Biochemist: The target is a macroglobulin domain-containing protein from the TACK group.

Target sequence: MGSYQRGTTVTLEAYFIDERTGNPVTPELTSLSVKVYKDGKVIWDGTSEIYQLDVGKFAADFTIPEDAEKGIYVYEWSATVNNKPVKESAIFRVRTRKGG

Starting minibinder: GPPAGLELELIARYVDEDGNPREDRAVFDYGSERIELDLDVDPAALDADDKREIVRFYLDQMARDRTRSREILERIARLLA

The two are predicted to dock like this:
Amino acid sequence: MGSYQRGTTVTLEAYFIDERTGNPVTPELTSLSVKVYKDGKVIWDGTSEIYQLDVGKFAADFTIPEDAEKGIYVYEWSATVNNKPVKESAIFRVRTRKGG
Amino acid sequence: GPPAGLELELIARYVDEDGNPREDRAVFDYGSERIELDLDVDPAALDADDKREIVRFYLDQMARDRTRSREILERIARLLA
Repeated sequence: MGSYQRGTTVTLEAYFIDERTGNPVTPELTSLSVKVYKDGKVIWDGTSEIYQLDVGKFAADFTIPEDAEKGIYVYEWSATVNNKPVKESAIFRVRTRKGG
Repeated sequence: GPPAGLELELIARYVDEDGNPREDRAVFDYGSERIELDLDVDPAALDADDKREIVRFYLDQMARDRTRSREILERIARLLA
């Protein structure tokens, strides 16, 4: 987990992979969503800003507000794959400008 | 639940204050029911508030999916050691 600086941009990516073959998997494209949370509240919904990097690979760019609280942030990707929902989250840390 | 045999990788990419590209990676393998969370931060660099928030995240992960409990508890123990 990295320590992130306010006012910078984080590229949030999701890769969908068939574990048996290593081949990419394409989710239902209209089902893709990505959100950032702080303290259980949605602070950013990047769903309309999702772009495709490659087959089965997607991204959205989150700019950390200049006035963002320091601490632990959660981002969550959601999709439908083969008619089954997938929703997973991970974290990143925002620090103060120096000595963070 | 998710399709068996799916692996989902979540990546956060950024440029650190020295201009070096960095990535934080989380892997969710539904075939083996394993997770990998990249928390390669020295625990001594995390303050008590950071550790409490990370533990809260882990507890929420267990509440969502109880198959992750063993792996998550090991990670909490390592964080607080």

All structures and binding outcomes here are computed predictions, without experimental backing.

Is the binder mutant with D to N at position 38 and D to E at position 50 predicted to bind better?

Structural biologist: Yes, predicted better, and it becomes the working design. Binder N38 loses a backbone hydrogen bond to target M1, while helix residue E50 keeps the salt bridge to target R93. Binder L10 gains contact with target A90, but the contacts don't clearly explain the improvement.

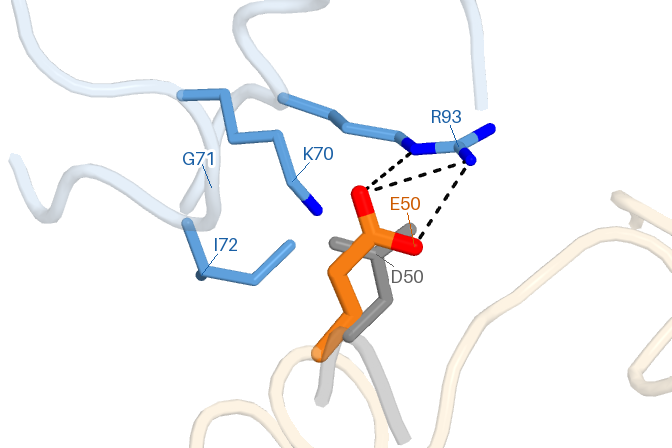
D to E at position 50 near target I72 and R93, with the old side chain gray, the new orange and target residues blue. Dashes in these pictures mark polar contacts in a single prediction; the description keeps to bonds found in a majority of the models.

Biochemist: Would D to E at position 24, V to T at 41 and F to V at 57 make binding worse or better?

Structural biologist: Far worse, as modelled. Binder position 24 loses hydrogen bonds to target G2 and Y4, and the smaller V57 keeps only I91 of its target patch. These losses probably outweigh binder T41's new hydrogen bond to target R93.

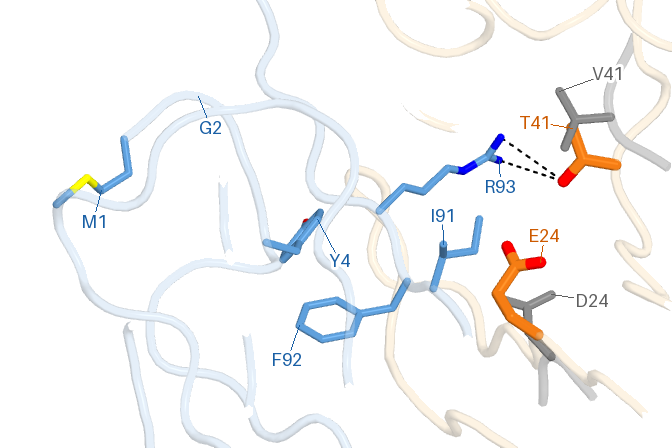
D to E at position 24 and V to T at 41, with target M1, Y4 and R93.

Biochemist: Is binding preserved with L to W at position 8 and F to A at 57?

Structural biologist: No, predicted binding falls sharply, and no reliable complex emerges. Tryptophan may crowd leucine's site against target F16 and E88, while alanine probably cannot cover target S89 through I91.

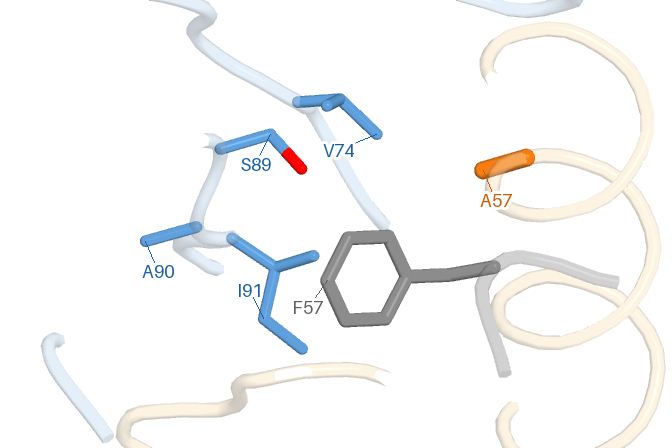
F to A at position 57, with target V74, S89, A90 and I91.

Biochemist: Your verdict on P to R at position 3, D to F at 29 and E to A at 53: tighter, looser or the same?

Structural biologist: Predicted tighter, so all three join the working design. Binder F29 lies against target E19 without aspartate's repelling charge. Binder A53 still touches target I72, giving up a salt bridge to K38 but removing an acid near D39. Binder position 3 moves from target V81 and K84 to V86. Reduced repulsion plausibly helps, though no substitution is isolated.

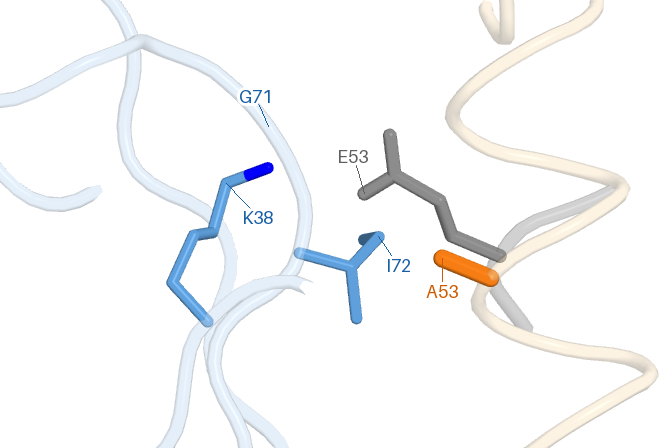
E to A at position 53, with target K38, G71 and I72.

Biochemist: With L to K at position 6, D to L at 24 and F to H at 29, would the complex be more or less stable?

Structural biologist: Much less stable, by prediction. Binder K6 leaves hydrophobic target V86, and binder H29 lets go of target E19. Leucine cannot reproduce aspartate's hydrogen bonds to target G2 and Y4.

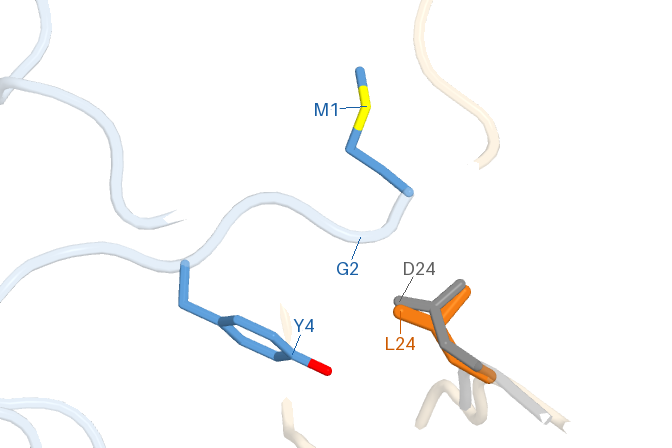
D to L at position 24, with target M1, G2 and Y4.

Biochemist: Do R to Y at position 13 and F to N at 28 compromise recognition?

Structural biologist: Yes, predicted recognition suffers badly. Binder position 13 loses its salt bridge to target E13, and position 28 its contact with target E88. The binder's first strand slips two residues, pairing Y13 with target T9 instead of T11.

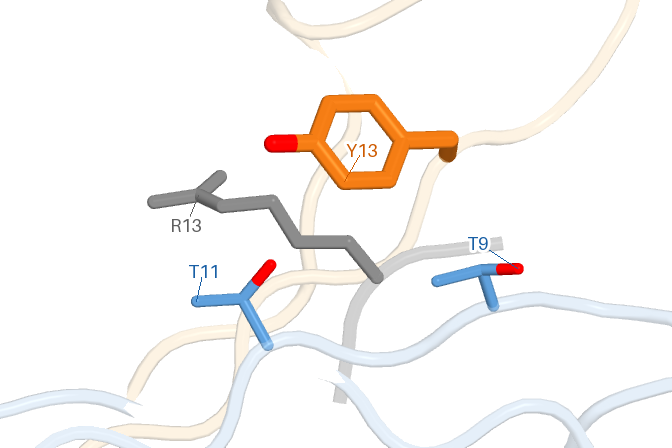
R to Y at position 13, with target T9 and T11 and the old binder overlaid on the new pose.

Biochemist: Is the mutant with E to Y at position 50 and R to H at 68 predicted to bind better?

Structural biologist: No, predicted far worse. Salt bridges to target R93 and E88 both disappear. Tyrosine's new hydrogen bond to the backbone of target V94 apparently cannot compensate.

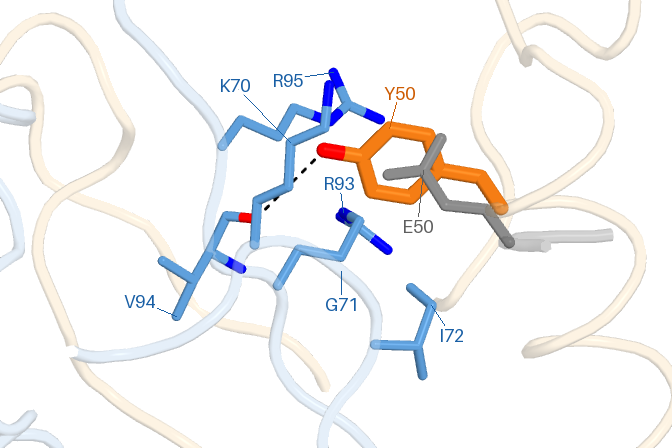
E to Y at position 50, with target I72, R93, V94 and R95.

Biochemist: Would R to S at position 25, F to W at 28 and A to K at 53 worsen or improve binding?

Structural biologist: Predicted binding is much worse. Binder position 25 had little contact to lose, and W28 still meets target E88. Lysine pairs with target D39 but approaches K38, suggesting that either charge meets repulsion here. The binder's first strand also loses packing against target Y15 and I17.

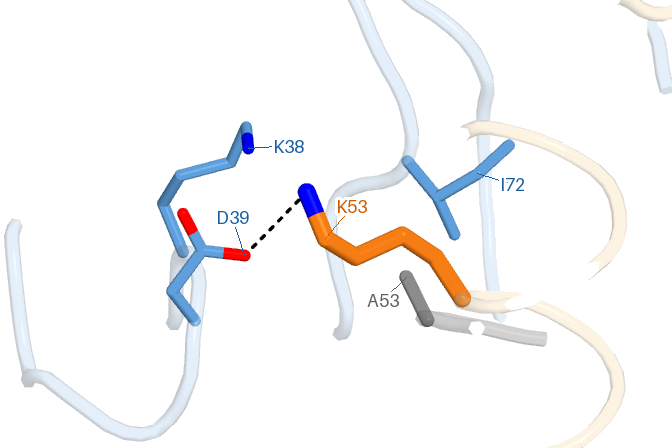
A to K at position 53, with target K38, D39 and I72.

Biochemist: Does binding survive D to L at position 16, A to L at 45 and L to I at 46?

Structural biologist: No, it is predicted to drop steeply, with no dependable placement. Binder D16 only grazes target Q5 in the working design, whereas loop residues A45 and L46 hold target R93. Reshaping that loop may be costly, but the cause is unresolved.

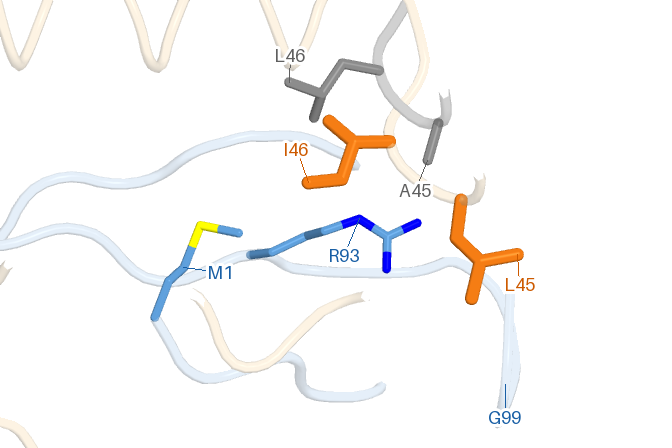
A to L at position 45 and L to I at 46, with target M1 and R93.

Biochemist: Tighter, looser or the same with A to M at position 12 and Y to D at 14?

Structural biologist: Far looser is the prediction, with no convincing binding arrangement. Methionine may not fit alanine's space against target Y4 and Y75, and aspartate removes the ring resting on target G2 and Y4.

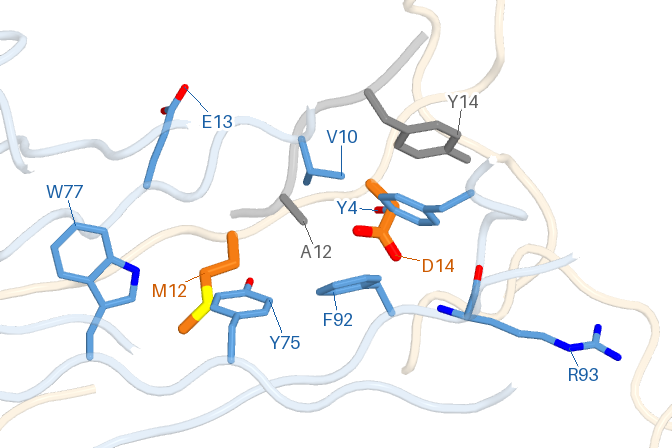
A to M at position 12 and Y to D at 14, overlaid on the earlier pose, with target Y4 and Y75.

Biochemist: Would R to F at position 25 and L to M at 39 make the complex more or less stable?

Structural biologist: Far less stable, as computed. Binder F25 finds no lasting partner, and M39 trades packing against target I91 for a backbone bond to M1. The binder's first strand slips again, for no obvious reason.

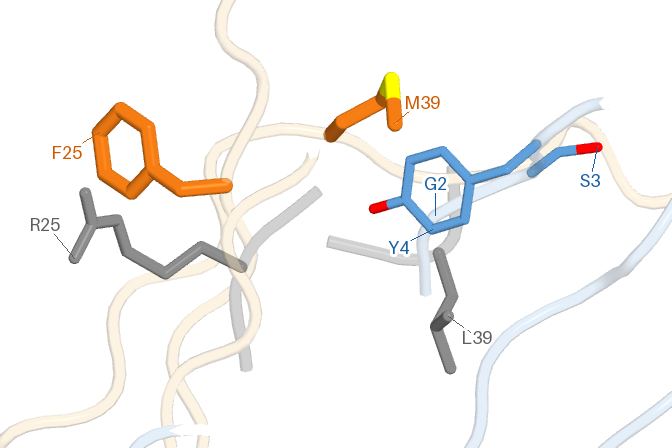
R to F at position 25 and L to M at 39, with target G2, S3 and Y4 and the old binder overlaid on the new pose.

Biochemist: Is recognition compromised by R to N at position 13, F to T at 28 and L to E at 39?

Structural biologist: Yes, severely, in the prediction. The salt bridge to target E13 goes, along with these positions' packing against target E88 and I91. The strand slips as it does with the other replacement of binder R13 and F28, so those residues may help align it.

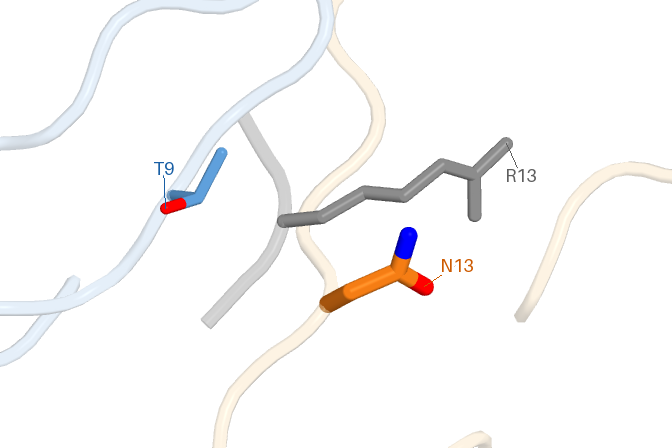
R to N at position 13, with target T9 and the old binder overlaid on the new pose.

Biochemist: Is the mutant with F to W at position 29, L to F at 46 and F to Y at 57 predicted to be better?

Structural biologist: No, predicted comparable, so the working design stays. Binder W29 still meets target E19, while F46 switches from target R93 to M1. Binder Y57 keeps its aromatic packing and adds a hydrogen bond to target S89's backbone. Hydrogen bonds lost elsewhere may offset that.

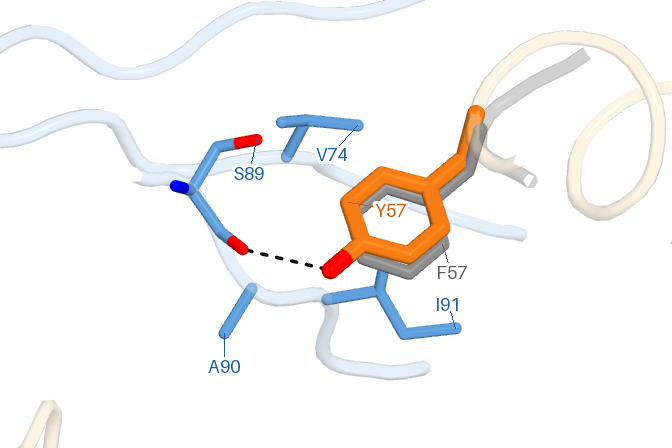
F to Y at position 57, with target V74, S89, A90 and I91.

Biochemist: Would L to Y at position 6 and E to I at 9 make a worse or better binder?

Structural biologist: Worse, as modelled. Binder Y6 adds target V81 to its V86 contact, and isoleucine preserves glutamate's contacts. However, binder E7 and L10 lose some packing, perhaps because the strand adjusts.

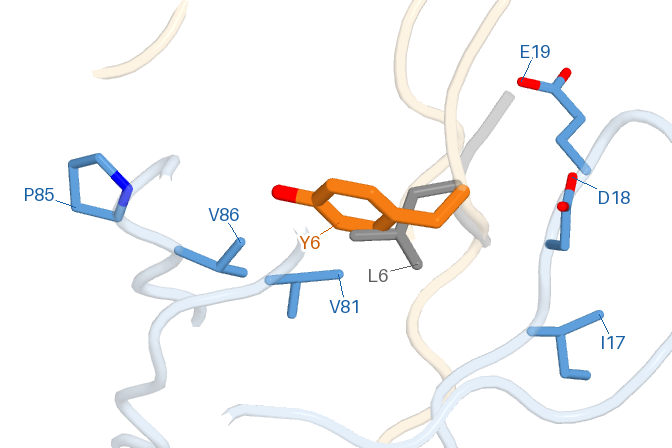
L to Y at position 6, with target V81 and V86.

Biochemist: Is binding preserved with L to W at position 6 and E to F at 9?

Structural biologist: No, predicted binding is reduced. Tryptophan reaches target F16 and V81 as well as V86, but binder positions 9 and 11 stop packing against target Y15. Added bulk again may unsettle the strand.

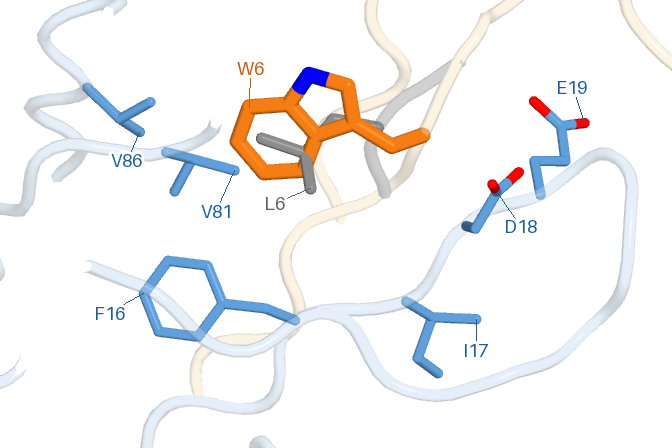
L to W at position 6, with target F16, V81 and V86.

Biochemist: Your verdict on E to R at position 7, V to R at 15 and E to D at 50: tighter, looser or the same?

Structural biologist: Predicted looser. Binder R7 gains a salt bridge to target E19, but binder G31 and S32 lose their hydrogen bonds to it, possibly a poor trade. Binder R15 makes no lasting contact, and the shorter D50 keeps target R93 but loses G71.

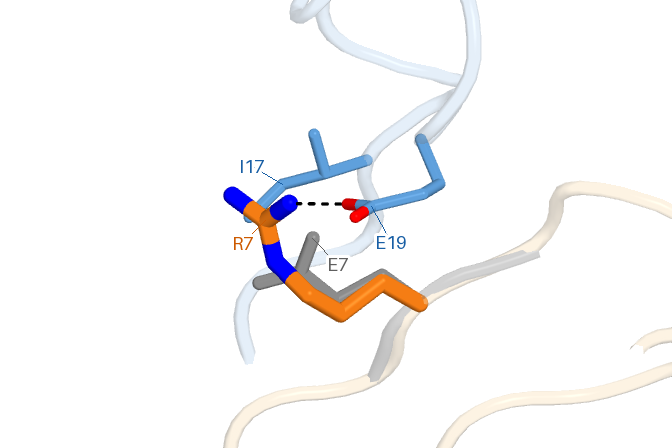
E to R at position 7, with target I17 and E19.

Biochemist: Which design is best overall?

Structural biologist: The working design carrying R3, F29, N38, E50 and A53, predicted to bind far better than the start.

Its sequence: GPRAGLELELIARYVDEDGNPREDRAVFFYGSERIELNLDVDPAALDADEKRAIVRFYLDQMARDRTRSREILERIARLLA

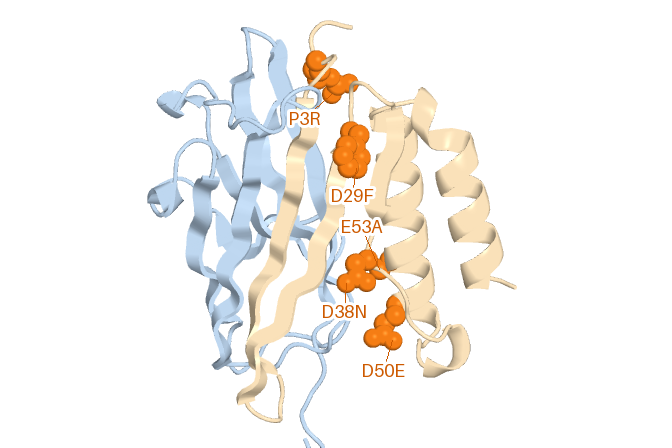
The final complex, with the target pale blue, the binder pale orange and side chains that differ from the start as orange spheres.

Biochemist: What does this target want from a binder?

Structural biologist: The predictions favor a strand whose backbone, from binder position 5 to 13, pairs along the target from E19 to T11. They favor leucines at binder positions 6, 8 and 10 for hydrophobic packing, a small residue at 12, aromatics at 14, 28 and 57, and leucine at 39. Around these, binder D24 hydrogen-bonds to target G2 and Y4, while binder R13, E50 and R68 pair with target E13, R93 and E88 respectively.

They also favor an uncharged aromatic at 29 beside target E19, and alanine at 53 near the target's mixed charges. They disfavor extra bulk along the first strand, a small residue at 57, loss of those salt bridges and slipped strand pairing. Since every mutant combines substitutions, each single-position preference remains an inference.